User: The target is a tail fiber protein, or possibly one domain of it: MNLTTIGANQTMITLADGSQVFFSYNTPVAAYLPGVGYVVTATKHSATTSKHVNAWAGKGCDTRPQEFFDNLIKSA

The starting design is a 94-residue minibinder: GPSFEEALDEYLDAFGEIRNGPVPQLESLIAQGADPAAIRHVAERIEERLVELRARFAELQRRFPEEDLSIYQAALEWRIADAEELLRIARERS

Structure prediction before any mutation:
């Protein structure tokens, strides 16, 4: 597992399976899933977090419930 | 011409298109041990689209110099570096 700071209040971890999980502040809000692509949280947290997500993941991503991202971190 | 928000949305659509299409496709082909010509074809598409994406971002910076694009620039550079590593692997397999 490798931790990378992308920018202010923006971090990303790489999991053993190659998944990348993006954090806005302390919340996992987007991920890259090998073989699938990018998914983003369906939960709106804040305008700043939405900007972070769009910058990292781009537009047009499939969404998942916030619990999906919380569980990715628990499984790590 | 389009507003900053419209131009940014167009850039983010192009960003997302590369990332959710040919990048995972190339990863899958490499993992399968697919035919080298198929790997090379998708890798070349990614290379072409990355050049275009950089050009789109540069145009966004030029047209809207008052906007703080540092978040988008940092994400772009990280993603290009990640894609270039994938392309290096693809060249070894093609």

How does it sit?

Model: All structures and outcomes here are computed, and none is measured. The binder uses its first and third helices. The first runs from the target's Asn54 and its Gly58–Lys59 loop across to strand residues Tyr38 and Tyr32. The third rests against the target's helix at Lys51 and Ala55 and reaches strand residues Ile6, Met12 and Gln20.

User: The first trial is Pro24→Ile/Tyr72→Ala. Pro24, in the first helix, grazes the target's Tyr32 and Gly37, while Tyr72, in the third, rests on its Lys51 and Ala55. Is the variant a tighter or a looser binder?

Model: Looser, as predicted, with no reliable placement on the target. Losing the tyrosine ring may cost packing, but either replacement could be responsible.

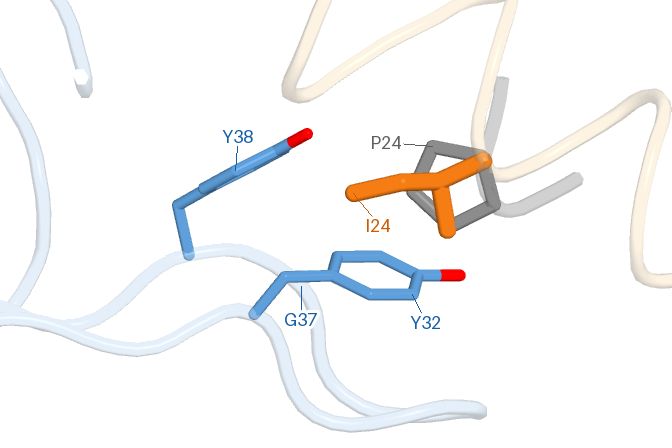
Pro24→Ile near the target's Tyr32, Gly37 and Tyr38, with the old side chain gray, the new one orange and target residues blue. Each close-up shows one of several predicted models, with close polar atoms joined by dashes; some don't hold up in repeat predictions, and the text doesn't count them.

User: Next is Asn20→Phe/Trp78→Ser. Asn20 touches the target's Tyr38 and hydrogen-bonds to its backbone; Trp78 covers its Ile6, Met12 and Gln20. Which way would binding move?

Model: Downward in the prediction, and the docking becomes uncertain. Phenylalanine cannot make that hydrogen bond and serine cannot cover that patch, so both are suspects.

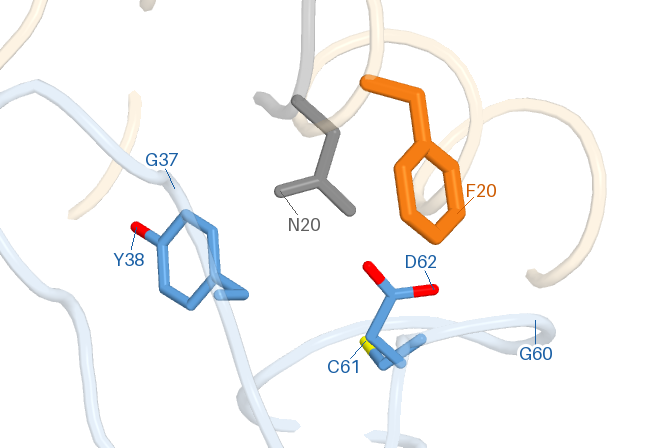
Asn20→Phe beside the target's Gly37, Tyr38 and Cys61.

User: Asp68, in a binder loop, brushes the target's Lys51, and Ile71 leans on the same lysine. Would Asp68→Gln/Ile71→Tyr lose grip?

Model: Yes, its predicted grip loosens, and no trustworthy arrangement emerges. Removing a negative charge near the lysine could hurt, as could adding a bulky ring.

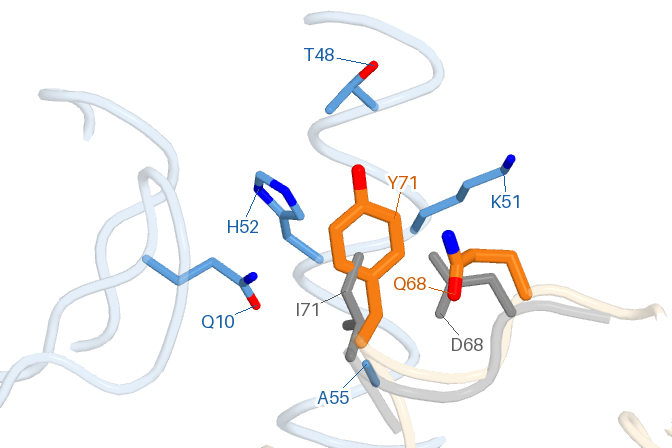
Asp68→Gln/Ile71→Tyr with the target's Lys51, His52 and Ala55.

User: The binder's Leu12 nestles against the target's Asn54 and Lys59, with a backbone-to-backbone hydrogen bond to the latter. Would Leu12→Pro tighten or loosen the grip?

Model: Loosen it, the prediction says, leaving the binder without a clear position. Proline lacks an amide hydrogen and probably distorts the first helix.

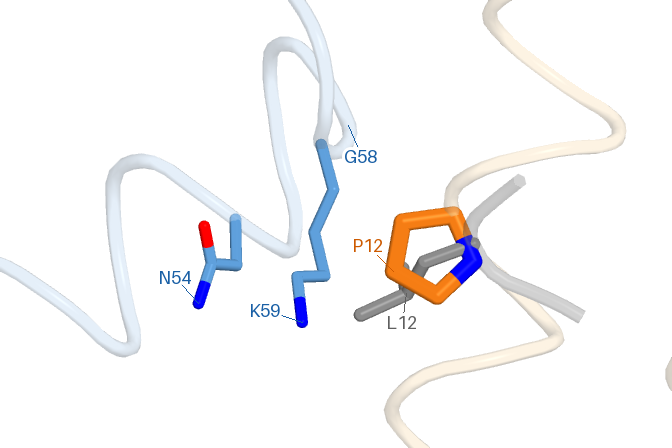
Leu12→Pro by the target's Asn54, Gly58 and Lys59.

User: Asp9 forms a salt bridge with the target's Lys59, and Glu27 lies against its Tyr32 and hydrogen-bonds to it. Does Asp9→Arg/Glu27→Leu improve binding?

Model: No, it is predicted to be roughly neutral, so the starting design remains the running best. The binder shifts: Arg9 finds no lasting partner and Leu12 lets go, but Leu27 still meets Tyr32, and Ile71 and Trp78 pick up the target's His52 and Thr4. The gains may offset the losses.

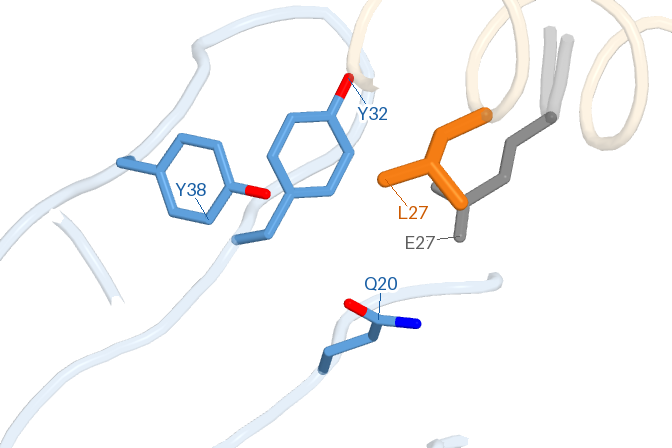
Glu27→Leu near the target's Gln20, Tyr32 and Tyr38, with the old binder laid onto the new pose.

User: Gly16, in the first helix, only skims the target's Ala57 and Lys59. Does Gly16→Ser make the association less stable?

Model: No, the modelled association becomes much more stable, and this is the new running best. Ser16 hydrogen-bonds to the backbone of Lys59, and Arg79 to that of the target's Trp56, although Leu12 and Asn20 lose their hydrogen bonds. A small hydroxyl seems to suit the loop's exposed backbone, and serine may also steady the helix.

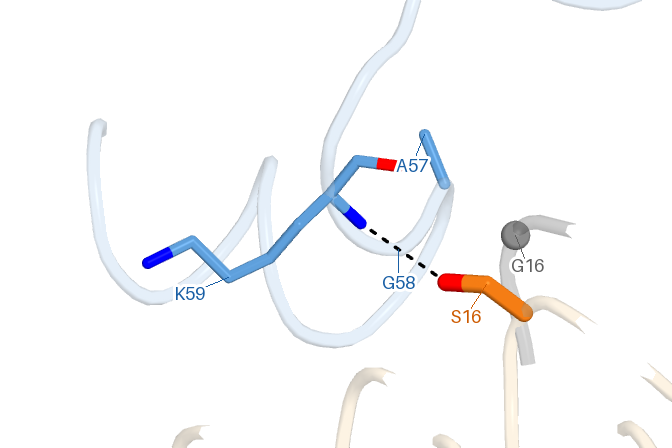
Gly16→Ser beside the target's Ala57, Gly58 and Lys59.

User: Asp9 still pairs with the target's Lys59, and Leu12 touches that lysine and Asn54. Against the running best, is Asp9→Glu/Leu12→Met tighter or looser?

Model: Far looser, by prediction. Glu9 preserves the salt bridge, but the new methionine only grazes the target's Asn54, Ala55 and Gly58, and Arg79 loses its bond to Trp56. Poorer packing at position 12 is plausible, though not isolated.

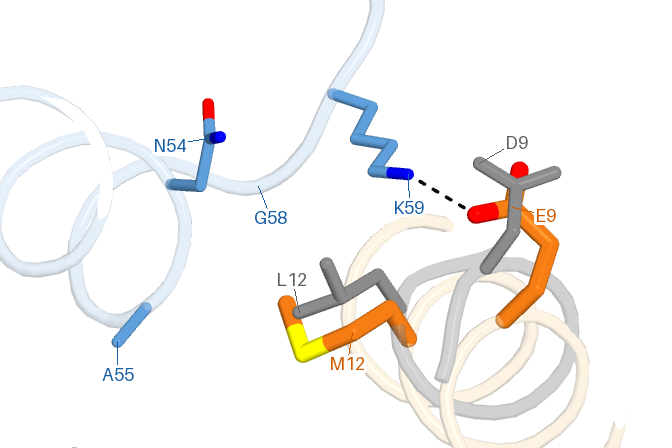
Asp9→Glu/Leu12→Met with the target's Asn54, Ala55, Gly58 and Lys59.

User: Asp13, in the first helix, has no consistent contact with the target. In what direction, if any, would Asp13→Gln move binding?

Model: Sharply upward in the prediction, so it joins Ser16 in the running best. Gln13 lies against the target's Lys59, and Leu12 regains its backbone bond there and touches Gly58, though Arg19 and Arg79 lose some backbone bonds. The longer, neutral side chain probably reaches the lysine more easily and favors the helix.

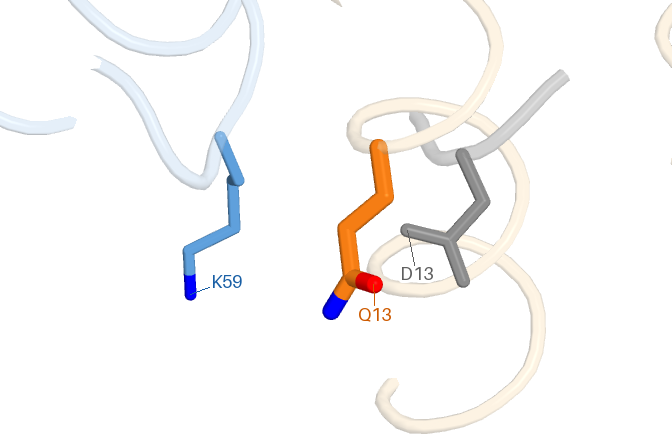
Asp13→Gln next to the target's Lys59.

User: Asn20 again bonds to the backbone of the target's Tyr38, while Glu27 bonds to its Tyr32 and the backbone of Gly35. Would Asn20→Asp/Glu27→Ile lose grip?

Model: Yes, the computed grip loosens greatly. Asp20 hardly reaches Tyr38, Ile27 makes no stable contact, and Leu12 and Gln13 lose interactions with the Lys59 loop. Aspartate lacks asparagine's hydrogen-bond donor and isoleucine is nonpolar, so either could matter.

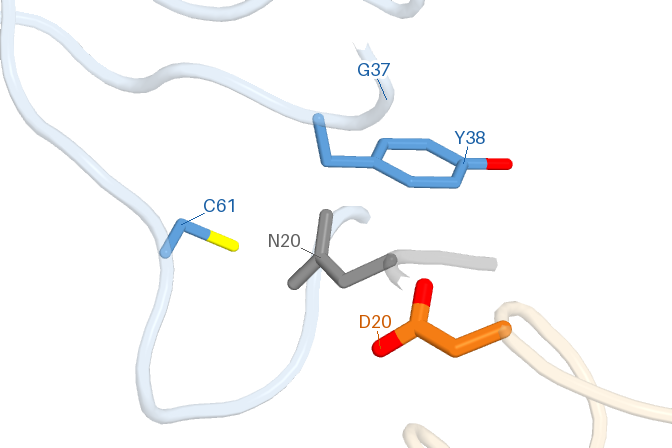
Asn20→Asp near the target's Gly37, Tyr38 and Cys61.

User: Asp82, in the third helix, just brushes the target's Gln20. Would Asp82→Phe tighten or loosen the grip?

Model: It is expected to loosen it considerably, and no convincing complex forms. A large hydrophobic ring may fit badly at this polar spot.

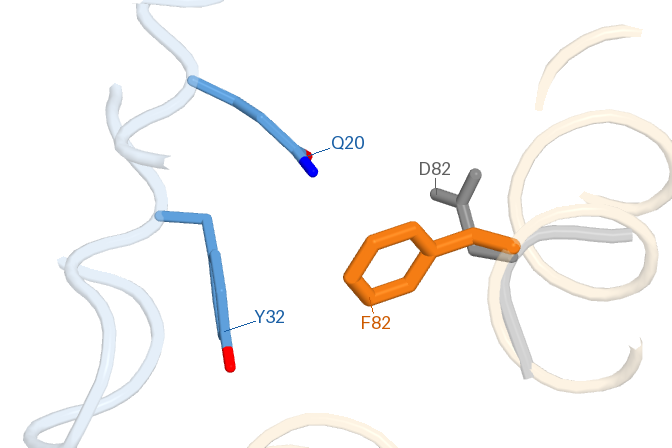
Asp82→Phe by the target's Gln20 and Tyr32.

User: Arg19 hydrogen-bonds to the target's Gln20 and Tyr38 and lies along the rings of Tyr32 and Tyr38. Does Arg19→Phe improve binding?

Model: No, predicted binding gets worse. Phe19 keeps only the packing with Tyr38. Pro24 and Arg79 gain contacts nearby, but these apparently cannot replace arginine's hydrogen bonds and reach.

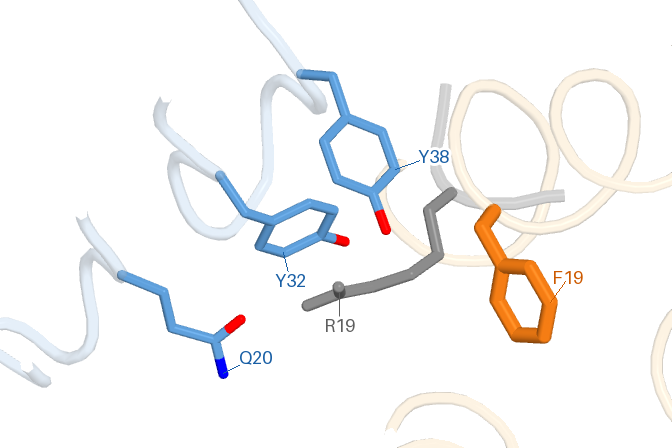
Arg19→Phe among the target's Gln20, Tyr32 and Tyr38.

User: Asp9 has its salt bridge to the target's Lys59, and Ala75, in the third helix, lightly touches its Ala55. Does Asp9→Tyr/Ala75→Val destabilize the association?

Model: Yes, markedly in the prediction. Tyr9 touches Lys59 without a salt bridge, Val75 presses on the target's Ala55 and Trp56, and Arg19 loses its hydrogen bonds. The added bulk may unseat the arginine, but the two replacements cannot be separated.

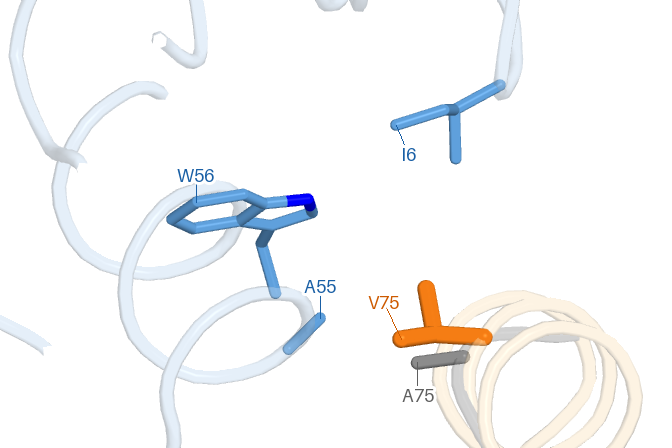
Ala75→Val with the target's Ile6, Ala55 and Trp56.

User: Phe15 rests on the target's Ala57 and Gly58. Is the Phe15→Ile variant tighter or looser than the running best?

Model: It is predicted to be looser. Ile15 merely skims Gly58, and the binder's Gln13, Ser16 and Arg19 each lose a contact, despite gains at the target's Trp56. The shorter, branched side chain probably reaches this stretch poorly.

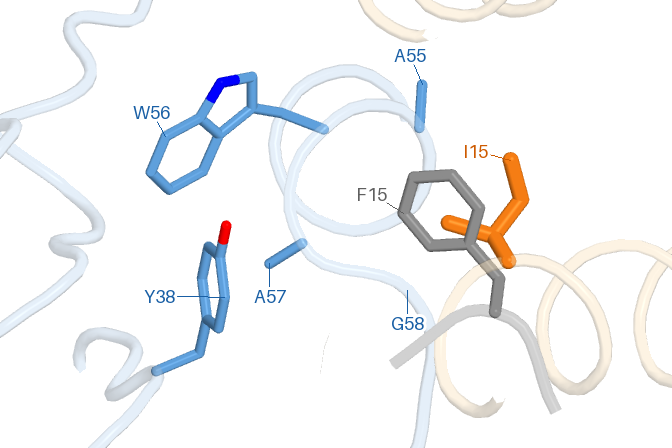
Phe15→Ile beside the target's Trp56, Ala57 and Gly58.

User: Back to Arg19, which spans the target's Gln20, Tyr32 and Tyr38. Which way would Arg19→Glu move binding?

Model: Steeply downward in the prediction, with no dependable placement. Together with the phenylalanine result, this suggests the site prefers a long, positive hydrogen-bond donor.

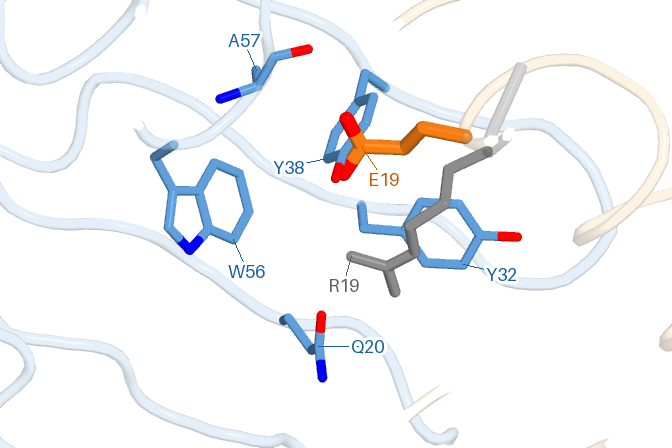
Arg19→Glu near the target's Gln20, Tyr32 and Tyr38, with the variant laid onto the earlier design's pose.

User: Glu27 bonds to the target's Tyr32 and the backbone of Gly35. Would Glu27→Val on its own lose grip?

Model: Yes, the modelled grip loosens a great deal. Val27 has no regular partner, the binder shifts, and contacts from Leu12 and Gln13 to the Lys59 loop fall away. Leucine kept touching Tyr32 in an earlier, neutral pair, whereas valine and isoleucine do not, so reach may matter as well as polarity.

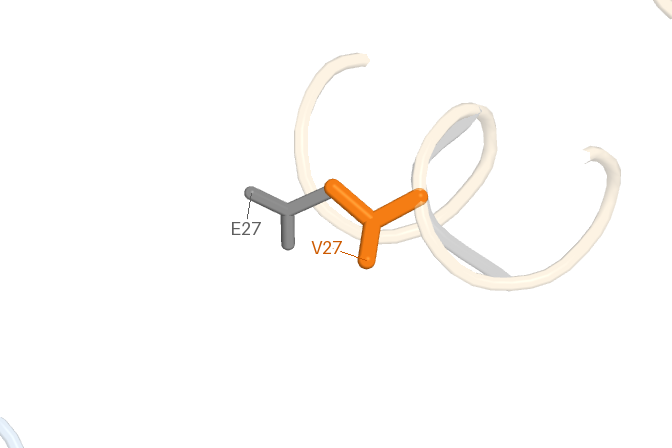
Glu27→Val, with the old binder laid onto the new pose and no target residue close enough to draw.

User: Asn20 bonds to the backbone of the target's Tyr38, and Ser28 grazes its Gly35. Would Asn20→Gln/Ser28→His tighten or loosen the grip?

Model: Loosen it substantially, as computed. The new glutamine leaves Tyr38 and only brushes the target's Lys59 and Gly60, His28 finds no steady partner, and Leu12 and Gln13 again lose contacts. The longer amide may misplace the hydrogen bond, though histidine could share the blame.

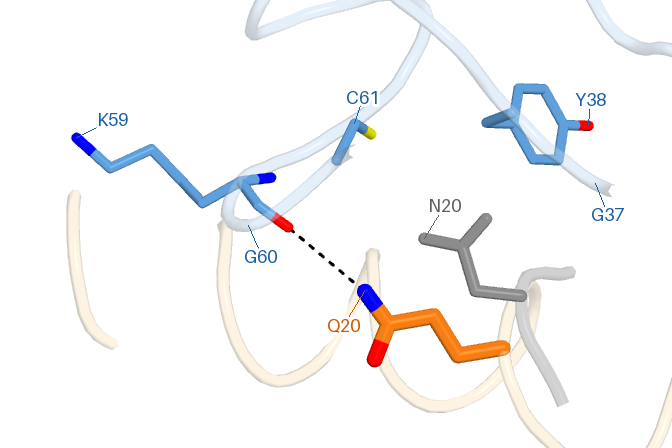
Asn20→Gln near the target's Tyr38, Lys59 and Gly60.

User: Ser28 grazes the target's Gly35, and Arg79 now only skims its Gln20, Tyr38 and Trp56. Does Ser28→Ile/Arg79→Gln improve binding?

Model: Yes, predicted binding improves, and both enter the running best. Ile28 settles against Gly35, and Gln79 hydrogen-bonds to Tyr38. Trp78 trades the target's Thr4 for its Gln20, to which Asp82 now bonds. Isoleucine may cover the exposed glycine while glutamine fits more neatly, but neither earns the credit alone.

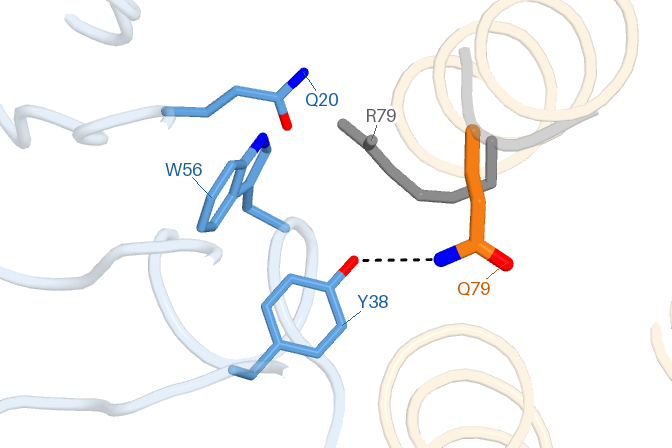
Arg79→Gln among the target's Gln20, Tyr38 and Trp56.

User: Phe15 now lies across the target's Trp56, Ala57 and Gly58, and Ala75 lightly touches its Ala55 and Trp56. Does Phe15→Lys/Ala75→Pro make the association less stable?

Model: No, it is modelled as more stable, and both are carried forward. Lys15 hydrogen-bonds to the backbone of Ala55 and Trp56, and Pro75 fits against Ile6 and Ala55, though Gln79 loses its bond to Tyr38 and Ile71 leaves Ala55. Lysine plausibly caps the free carbonyls at the end of the target's helix, but proline's packing may count too.

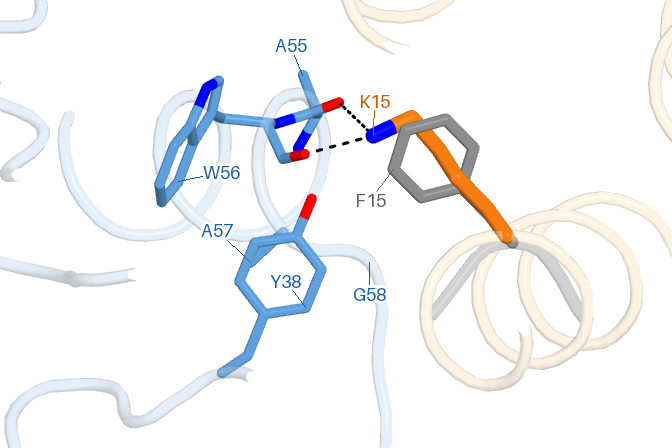
Phe15→Lys beside the target's Ala55, Trp56, Ala57 and Gly58.

User: Asp9 retains its salt bridge with the target's Lys59. Is Asp9→Asn tighter or looser than the running best?

Model: Neither; predicted affinity is about the same, so Asp9 stays. Asn9 only grazes the lysine, and Glu27 loses a contact with the target's Pro34. The salt bridge appears to add little.

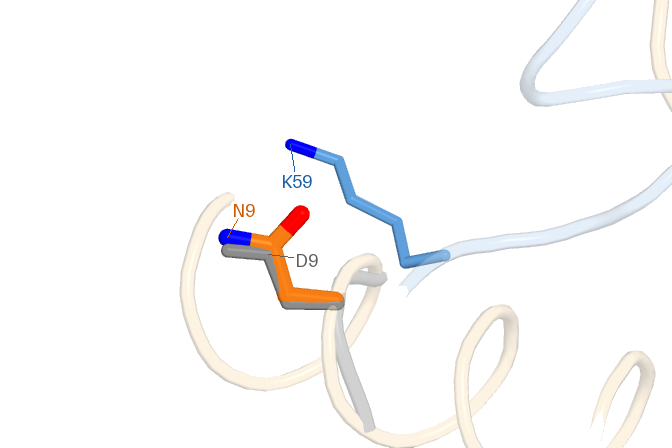
Asp9→Asn next to the target's Lys59.

User: Which design is best overall?

Model: The one carrying Asp13→Gln/Phe15→Lys/Gly16→Ser/Ser28→Ile/Ala75→Pro/Arg79→Gln, which has a confidently modelled interface and is predicted to bind far better than the start: GPSFEEALDEYLQAKSEIRNGPVPQLEILIAQGADPAAIRHVAERIEERLVELRARFAELQRRFPEEDLSIYQAPLEWQIADAEELLRIARERS

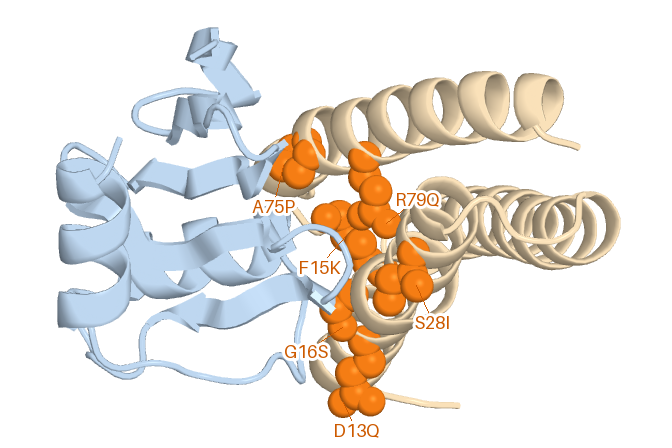
The whole final complex, with the target pale blue, the binder pale orange and side chains that differ from the start as orange spheres.

User: What does this target want from a binder?

Model: At the target's Lys59 loop, the predictions most clearly favor a small hydroxyl at binder position 16 and a long, neutral amide at 13, with leucine kept at 12. The charge at 9 seems dispensable. Around the target's Tyr32 and Tyr38, they favor arginine at 19, asparagine at 20 and a side chain with glutamate's reach at 27.

The third helix supplies packing through Ile71, Tyr72 and Trp78, though these were only changed in pairs. Likewise, lysine at 15 with proline at 75, and isoleucine at 28 with glutamine at 79, are favored only as pairs.

The predictions argue against proline at 12, isoleucine at 15, an acid or phenylalanine at 19, valine at 27 and a bulky hydrophobic ring at 82.